User: What is the target?

Reply: It is an archaeal AsnC family protein, possibly a single domain. The site offers a strand for backbone pairing, flanked by a helix and a largely hydrophobic sheet face. All structures and binding effects here are computed, not measured.

User: The target sequence is MVYAYVLITVSIGKIKEVIEAVKKIDGVIEADVITGPYDAIAKIKANDLGELTKTVIQQIHYIEGVIDTTTAIVISV

The starting 76-residue minibinder is SNYRLMFLLETEDGTYYPFRFDEEEGRFIYPEFEEFEGGKEEVSEEEIERIKNEYSDLMLEIYNEYEEYVKEILNQ

In silico complex, binder last:
Amino acid sequence: MVYAYVLITVSIGKIKEVIEAVKKIDGVIEADVITGPYDAIAKIKANDLGELTKTVIQQIHYIEGVIDTTTAIVISV
Amino acid sequence: SNYRLMFLLETEDGTYYPFRFDEEEGRFIYPEFEEFEGGKEEVSEEEIERIKNEYSDLMLEIYNEYEEYVKEILNQ
Repeated sequence: MVYAYVLITVSIGKIKEVIEAVKKIDGVIEADVITGPYDAIAKIKANDLGELTKTVIQQIHYIEGVIDTTTAIVISV
Repeated sequence: SNYRLMFLLETEDGTYYPFRFDEEEGRFIYPEFEEFEGGKEEVSEEEIERIKNEYSDLMLEIYNEYEEYVKEILNQ
């Protein structure tokens, strides 16, 4: 099981639509609007790194209004 | 659109150590992003360097695997 936070940059006026769409994606545990250099954050789980990568590229990035993502892989230390 | 990768090393007490790969220098660095800087005032440069060195090989392995997946997905 792989966990990650995905930091999302969103087009002006699209944040509500993006958040609602992200929340519907399988493996998204939670998603919130944030302040700072990113507009949204999503906590995601996946069975492996390949599945996580597909979720980011083929699902999150396909949402209209998503500009850019940074994926922070969680490592328990 | 970019598919940037970084790492968030999470301790049992909820402290986070963020690292990203600096492609120009070929090494992991402690990023300047504010989103993950909460609690950083409680962490010394020595502790950050220790954690980075301990997990650098694992982070690099995952980073290289991620880059391969990105290439495969974009070529499909």

How does p.Arg4Pro + p.Leu5Val + p.Tyr66Trp stack up against this first reference?

Reply: Ahead in predicted binding, so it becomes the reference. On the binder's helix, Trp66 keeps tyrosine's contacts with target Leu49 and Thr53 and adds Leu52, Val56 and Thr71. The larger ring may outweigh lost hydrogen bonds near the binder's N-terminus, though no mutation is isolated.

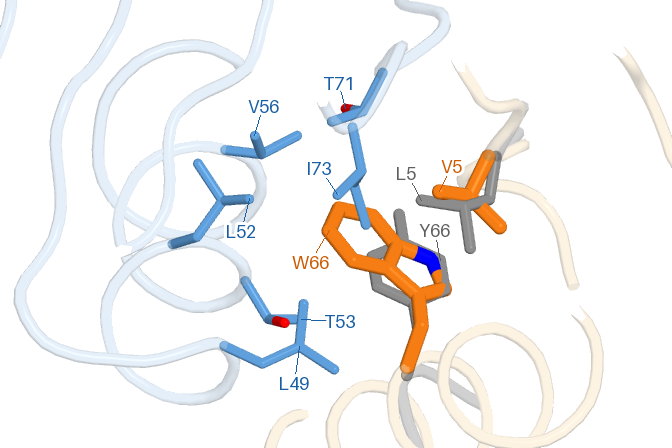
p.Tyr66Trp + p.Leu5Val, old side chains gray and new orange, with target Leu52, Val56 and Thr71 in blue. In every panel, a dashed line is a polar contact in that particular model; some don't hold up in repeat predictions, and the text doesn't count them.

User: Does p.Val5Pro + p.Leu8Ala + p.Tyr69Glu make the binder less effective?

Reply: Yes, it is predicted to be less effective. Ala8 loses target Tyr5, Glu69 loses target Leu49, and Pro5 loses target Thr71. Proline may also distort the binder's pairing strand.

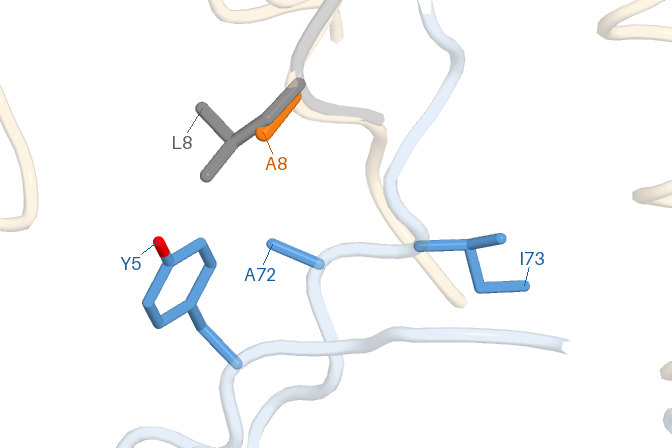
p.Leu8Ala beside target Tyr5, Ala72 and Ile73.

User: Is p.Tyr3Phe + p.Phe7Ile + p.Ile62Val bad news for binding?

Reply: No, the prediction is neutral, and the reference stays. Phe3 keeps tyrosine's partners, Ile7 loses target Ile73, and Val62 trades target Leu49 for Ile73 and Ile75, perhaps compensating.

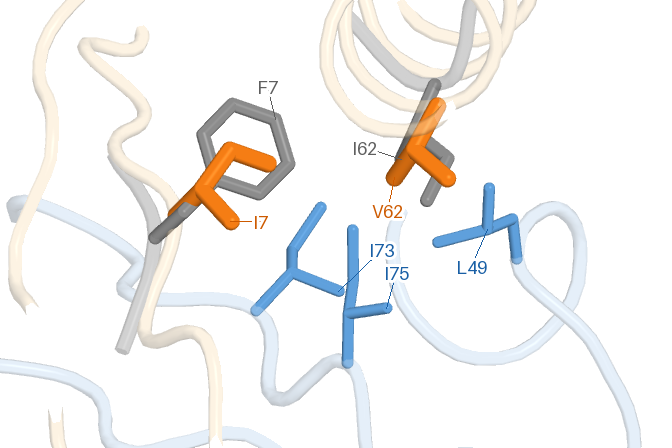
p.Ile62Val + p.Phe7Ile with target Leu49, Ile73 and Ile75.

User: Does p.Val5Ser + p.Leu8Ile + p.Trp66Met loosen the binder's hold?

Reply: Yes, the modelled hold is greatly reduced. Met66 misses target Leu52, Val56 and Thr71, while polar Ser5 gives up valine's packing. Ile8 still meets target Tyr5, so the other two mutations seem likelier causes.

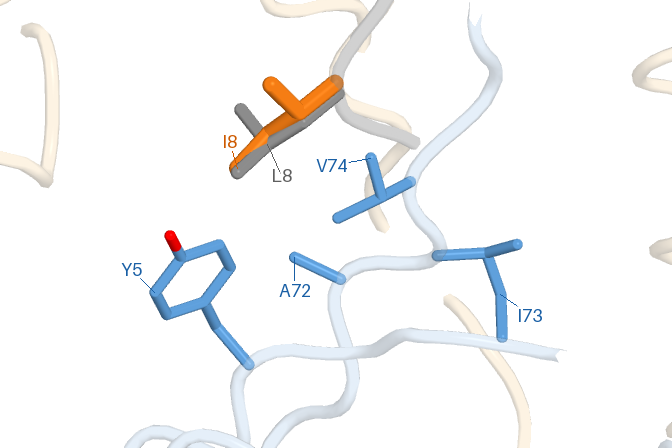
p.Leu8Ile near target Tyr5, Ala72 and Val74.

User: Is binding lost with p.Tyr3Phe + p.Pro4Arg + p.Glu35Pro?

Reply: No, predicted binding is preserved. Arg4 forms a salt bridge with target Asp68, and Pro35 adds target Leu7, yet these loop contacts bring no net advantage. The reference stays.

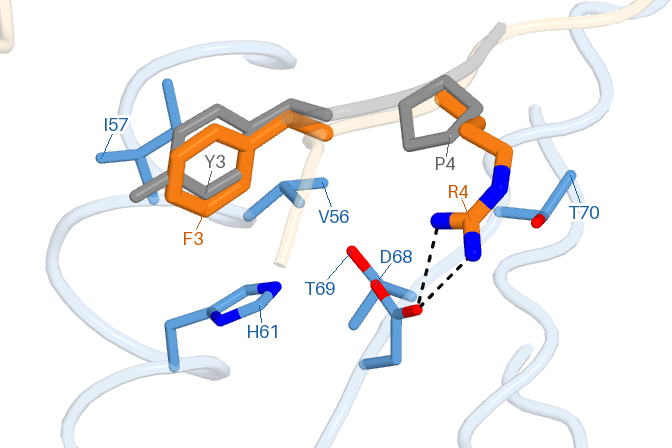
p.Pro4Arg + p.Tyr3Phe with target Ile57, His61 and Asp68.

User: How does p.Met6Val + p.Glu10Lys + p.Ile51Leu + p.Tyr69Asp compare with the reference?

Reply: It comes out ahead in computed binding, and all four mutations carry forward. Val6 and Lys10 preserve the strand pairing, Leu51 only grazes target Val77, and Asp69 keeps just target Thr53. Elsewhere, binder Tyr16 gains packing and a hydrogen bond with target Tyr5, which may help, but no single mutation can be credited.

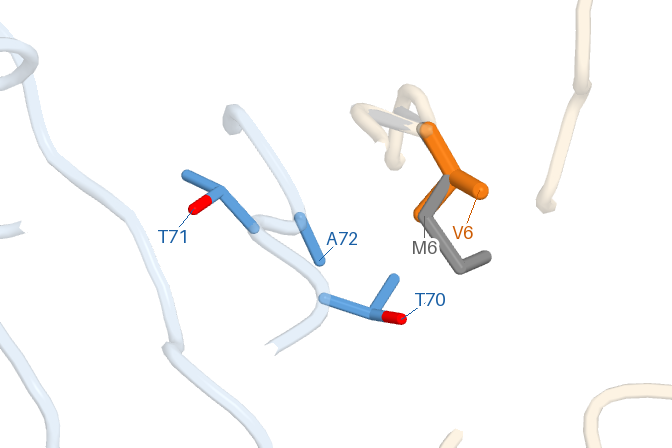
p.Met6Val beside target Thr70, Thr71 and Ala72.

User: Does p.Glu12Lys + p.Tyr17Leu + p.Glu35Val render the binder less effective?

Reply: Yes, far less effective in the predictions. Val35 abandons glutamate's contacts with target Pro37 and Tyr38. Binder positions 12 and 17 have little or no target contact either way, so contacts hardly explain so large a drop.

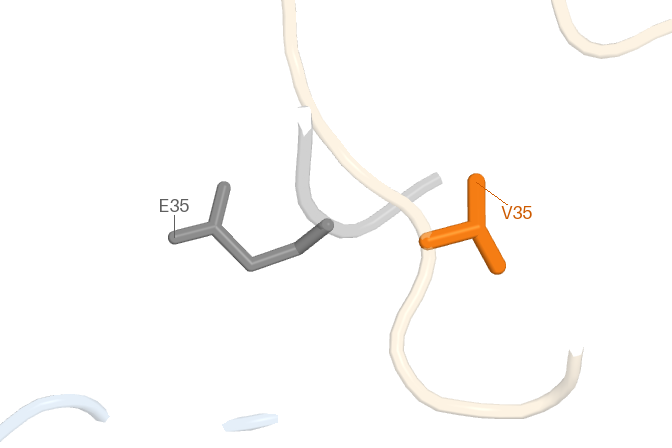
p.Glu35Val, with the old binder laid onto the new pose.

User: Does p.Phe36Val + p.Trp66Gln + p.Val70Met spell trouble?

Reply: Yes, predicted binding suffers badly. Val36 loses the loop's contacts with target Tyr5, Leu7 and Ile41, and Gln66 merely brushes target Thr53. Met70 retains target Ile57, so removing both aromatic anchors is the likely cost.

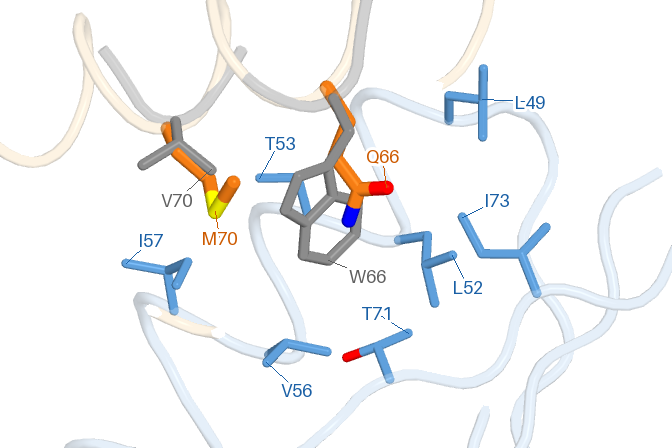
p.Trp66Gln + p.Val70Met with target Leu49, Thr53 and Ile57.

User: Does p.Phe7Leu + p.Leu8Tyr + p.Ile73Trp reduce the hold?

Reply: Yes, the expected hold weakens. Binder Leu7 and Trp73 keep the old partners, but Tyr8 loses target Tyr5 and Val74, suggesting its ring fits less well than leucine.

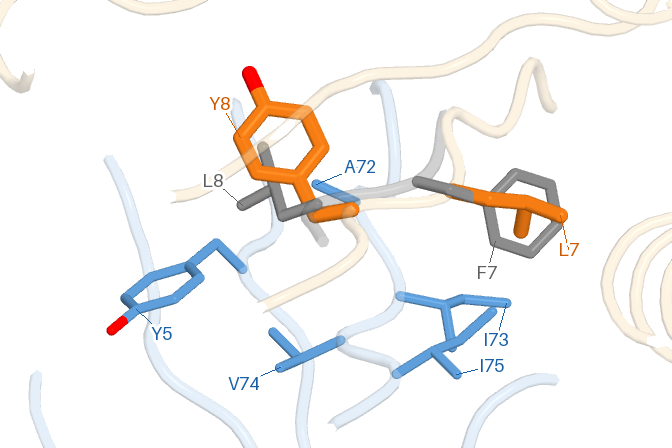
p.Leu8Tyr + p.Phe7Leu near target Tyr5, Val74 and Ile75.

User: Is binding lost with p.Tyr55Gly + p.Val70Met + p.Ile73Tyr?

Reply: Yes, computed binding declines. Gly55 loses target Val77 and may destabilize the binder's helix. Met70 adds target Thr53, while Tyr73 reaches nothing beyond isoleucine's partners.

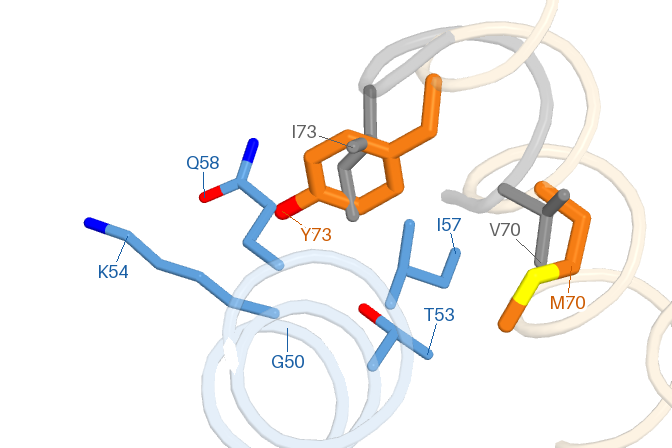
p.Ile73Tyr + p.Val70Met with target Thr53, Lys54, Ile57 and Gln58.

User: Where does p.Val5His + p.Ile62Met + p.Glu65Ile + p.Trp66Phe stand against the reference?

Reply: Far behind in predicted binding. The replaced residues cover a patch including target Leu49, Thr71 and Ile73. This variant cannot be placed reliably on the target, so its contacts offer no explanation.

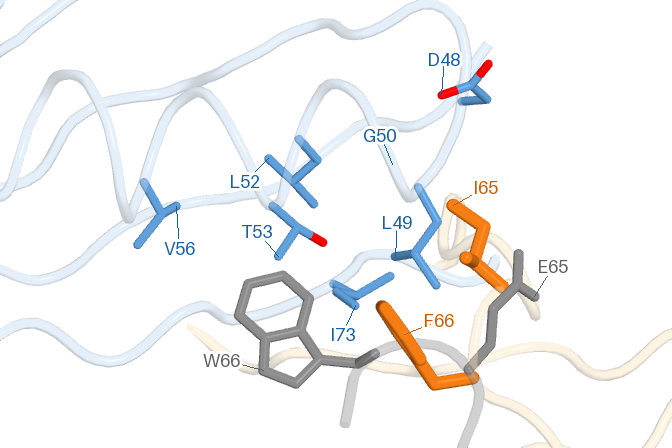
p.Trp66Phe + p.Glu65Ile laid onto the reference's pose, near target Leu49, Leu52 and Thr53.

User: Is the binder less effective with p.Leu9Tyr + p.Lys10Val + p.Glu65Trp?

Reply: Yes, much less effective, as modelled. Tyr9 keeps target Ile75 and Val77, Val10 adds target Val74, and Trp65 adds target Thr53. However, binder Tyr3, Val6 and Thr11 lose packing, hinting that the strand sits less well.

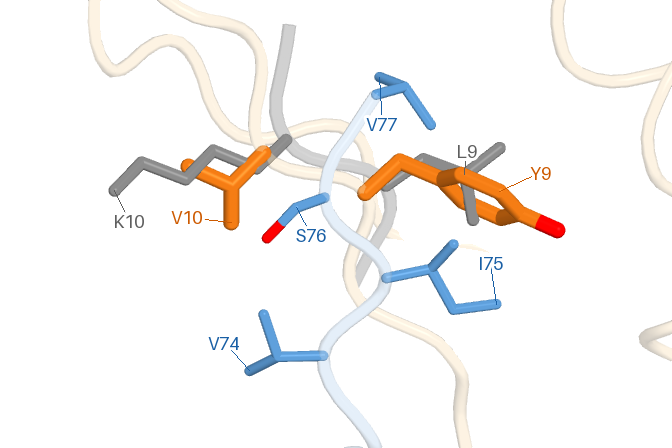
p.Lys10Val + p.Leu9Tyr along target Val74 through Val77.

User: Is p.Lys10Tyr + p.Trp66Met + p.Ile73Trp bad news?

Reply: Yes, predicted binding falls sharply. Tyr10 preserves the backbone pairing, but Met66 again misses target Leu52, Val56 and Thr71, and Trp73 trades target Thr53 and Lys54 for Tyr62. Flexible methionine probably cannot replace tryptophan's broad ring.

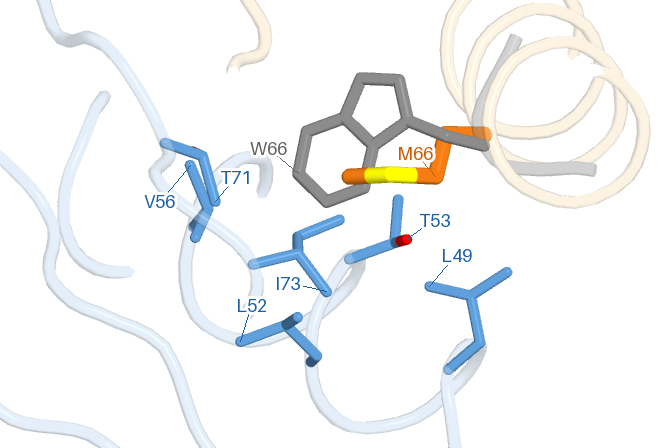
p.Trp66Met among target Leu49, Leu52, Val56 and Thr71.

User: Does p.Tyr3Ile + p.Leu8Lys + p.Thr11Val + p.Tyr16Trp weaken the hold?

Reply: Yes, the computed hold is reduced. Lys8 loses target Tyr5, Ala72 and Val74, plausibly because charge suits this hydrophobic patch poorly. Trp16 keeps its packing but lacks the hydrogen bond to target Tyr5.

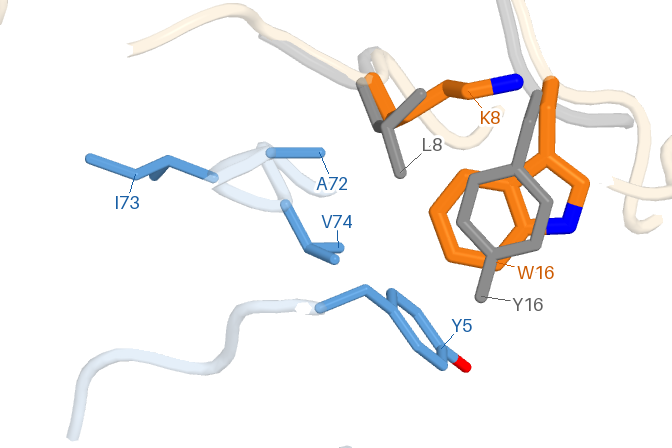
p.Leu8Lys + p.Tyr16Trp beside target Tyr5, Ala72 and Val74.

User: Is any binding lost with p.Val6Met + p.Phe33Val + p.Glu37Arg?

Reply: No, it is predicted to be roughly preserved, and the reference stays. Met6 matches valine's contacts, and Arg37 remains off the interface. Val33 loses target Leu7 and Ala72, contacts that seem dispensable here.

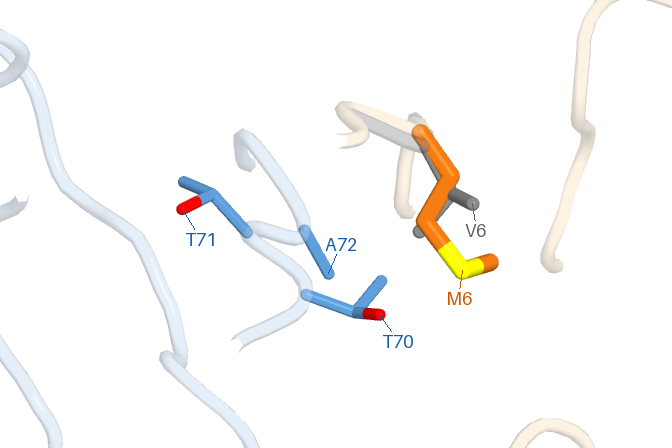
p.Val6Met with target Thr70, Thr71 and Ala72.

User: How does p.Leu8Val + p.Glu65Phe + p.Trp66Tyr stack up?

Reply: Far behind the reference in modelled binding. Val8 keeps its backbone bonds but loses leucine's packing, Phe65 still meets target Leu49, and Tyr66 retains only target Thr53. Both smaller side chains probably leave gaps.

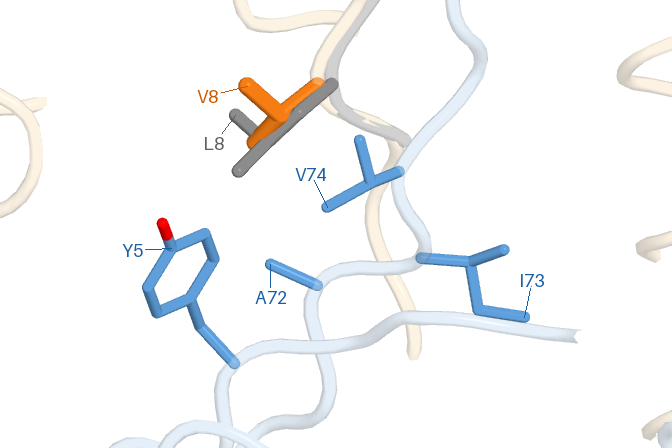
p.Leu8Val near target Tyr5, Ala72 and Val74.

User: Which design is best overall?

Reply: The best predicted binder combines p.Arg4Pro + p.Leu5Val + p.Tyr66Trp with p.Met6Val + p.Glu10Lys + p.Ile51Leu + p.Tyr69Asp, and its interface is confidently modelled.

Its sequence is SNYPVVFLLKTEDGTYYPFRFDEEEGRFIYPEFEEFEGGKEEVSEEEIERLKNEYSDLMLEIYNEWEEDVKEILNQ

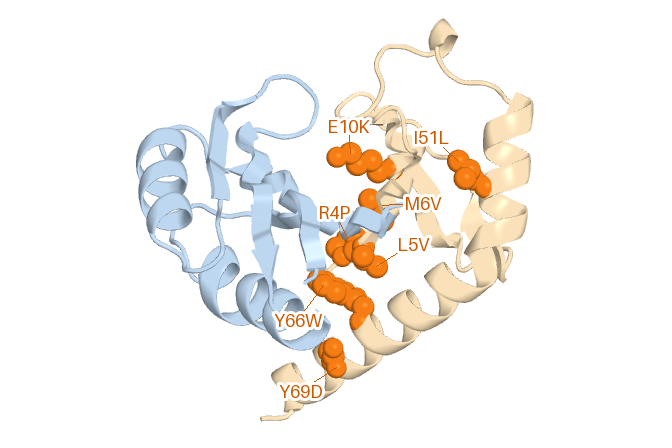
The final complex, target pale blue and binder pale orange, with changed side chains as orange spheres.

User: What does this target want from a binder?

Reply: The predictions favor a strand whose positions 4, 6, 8 and 10 pair with the backbone of target Thr71, Ile73, Ile75 and Val77. On one side, they favor binder Trp66 spanning target Leu49, Leu52, Thr53 and Val56, with aliphatic binder Val70 and Ile73 against target Ile57. On the other, they favor binder Leu8 and aromatic Tyr16 and Phe36 around target Tyr5.

Binder position 6 accepts valine or methionine. The predictions argue against shrinking binder Trp66 or Phe36, replacing Leu8, or putting proline within the strand or glycine within the helix, although each lesson is inferred from mutations made in combination.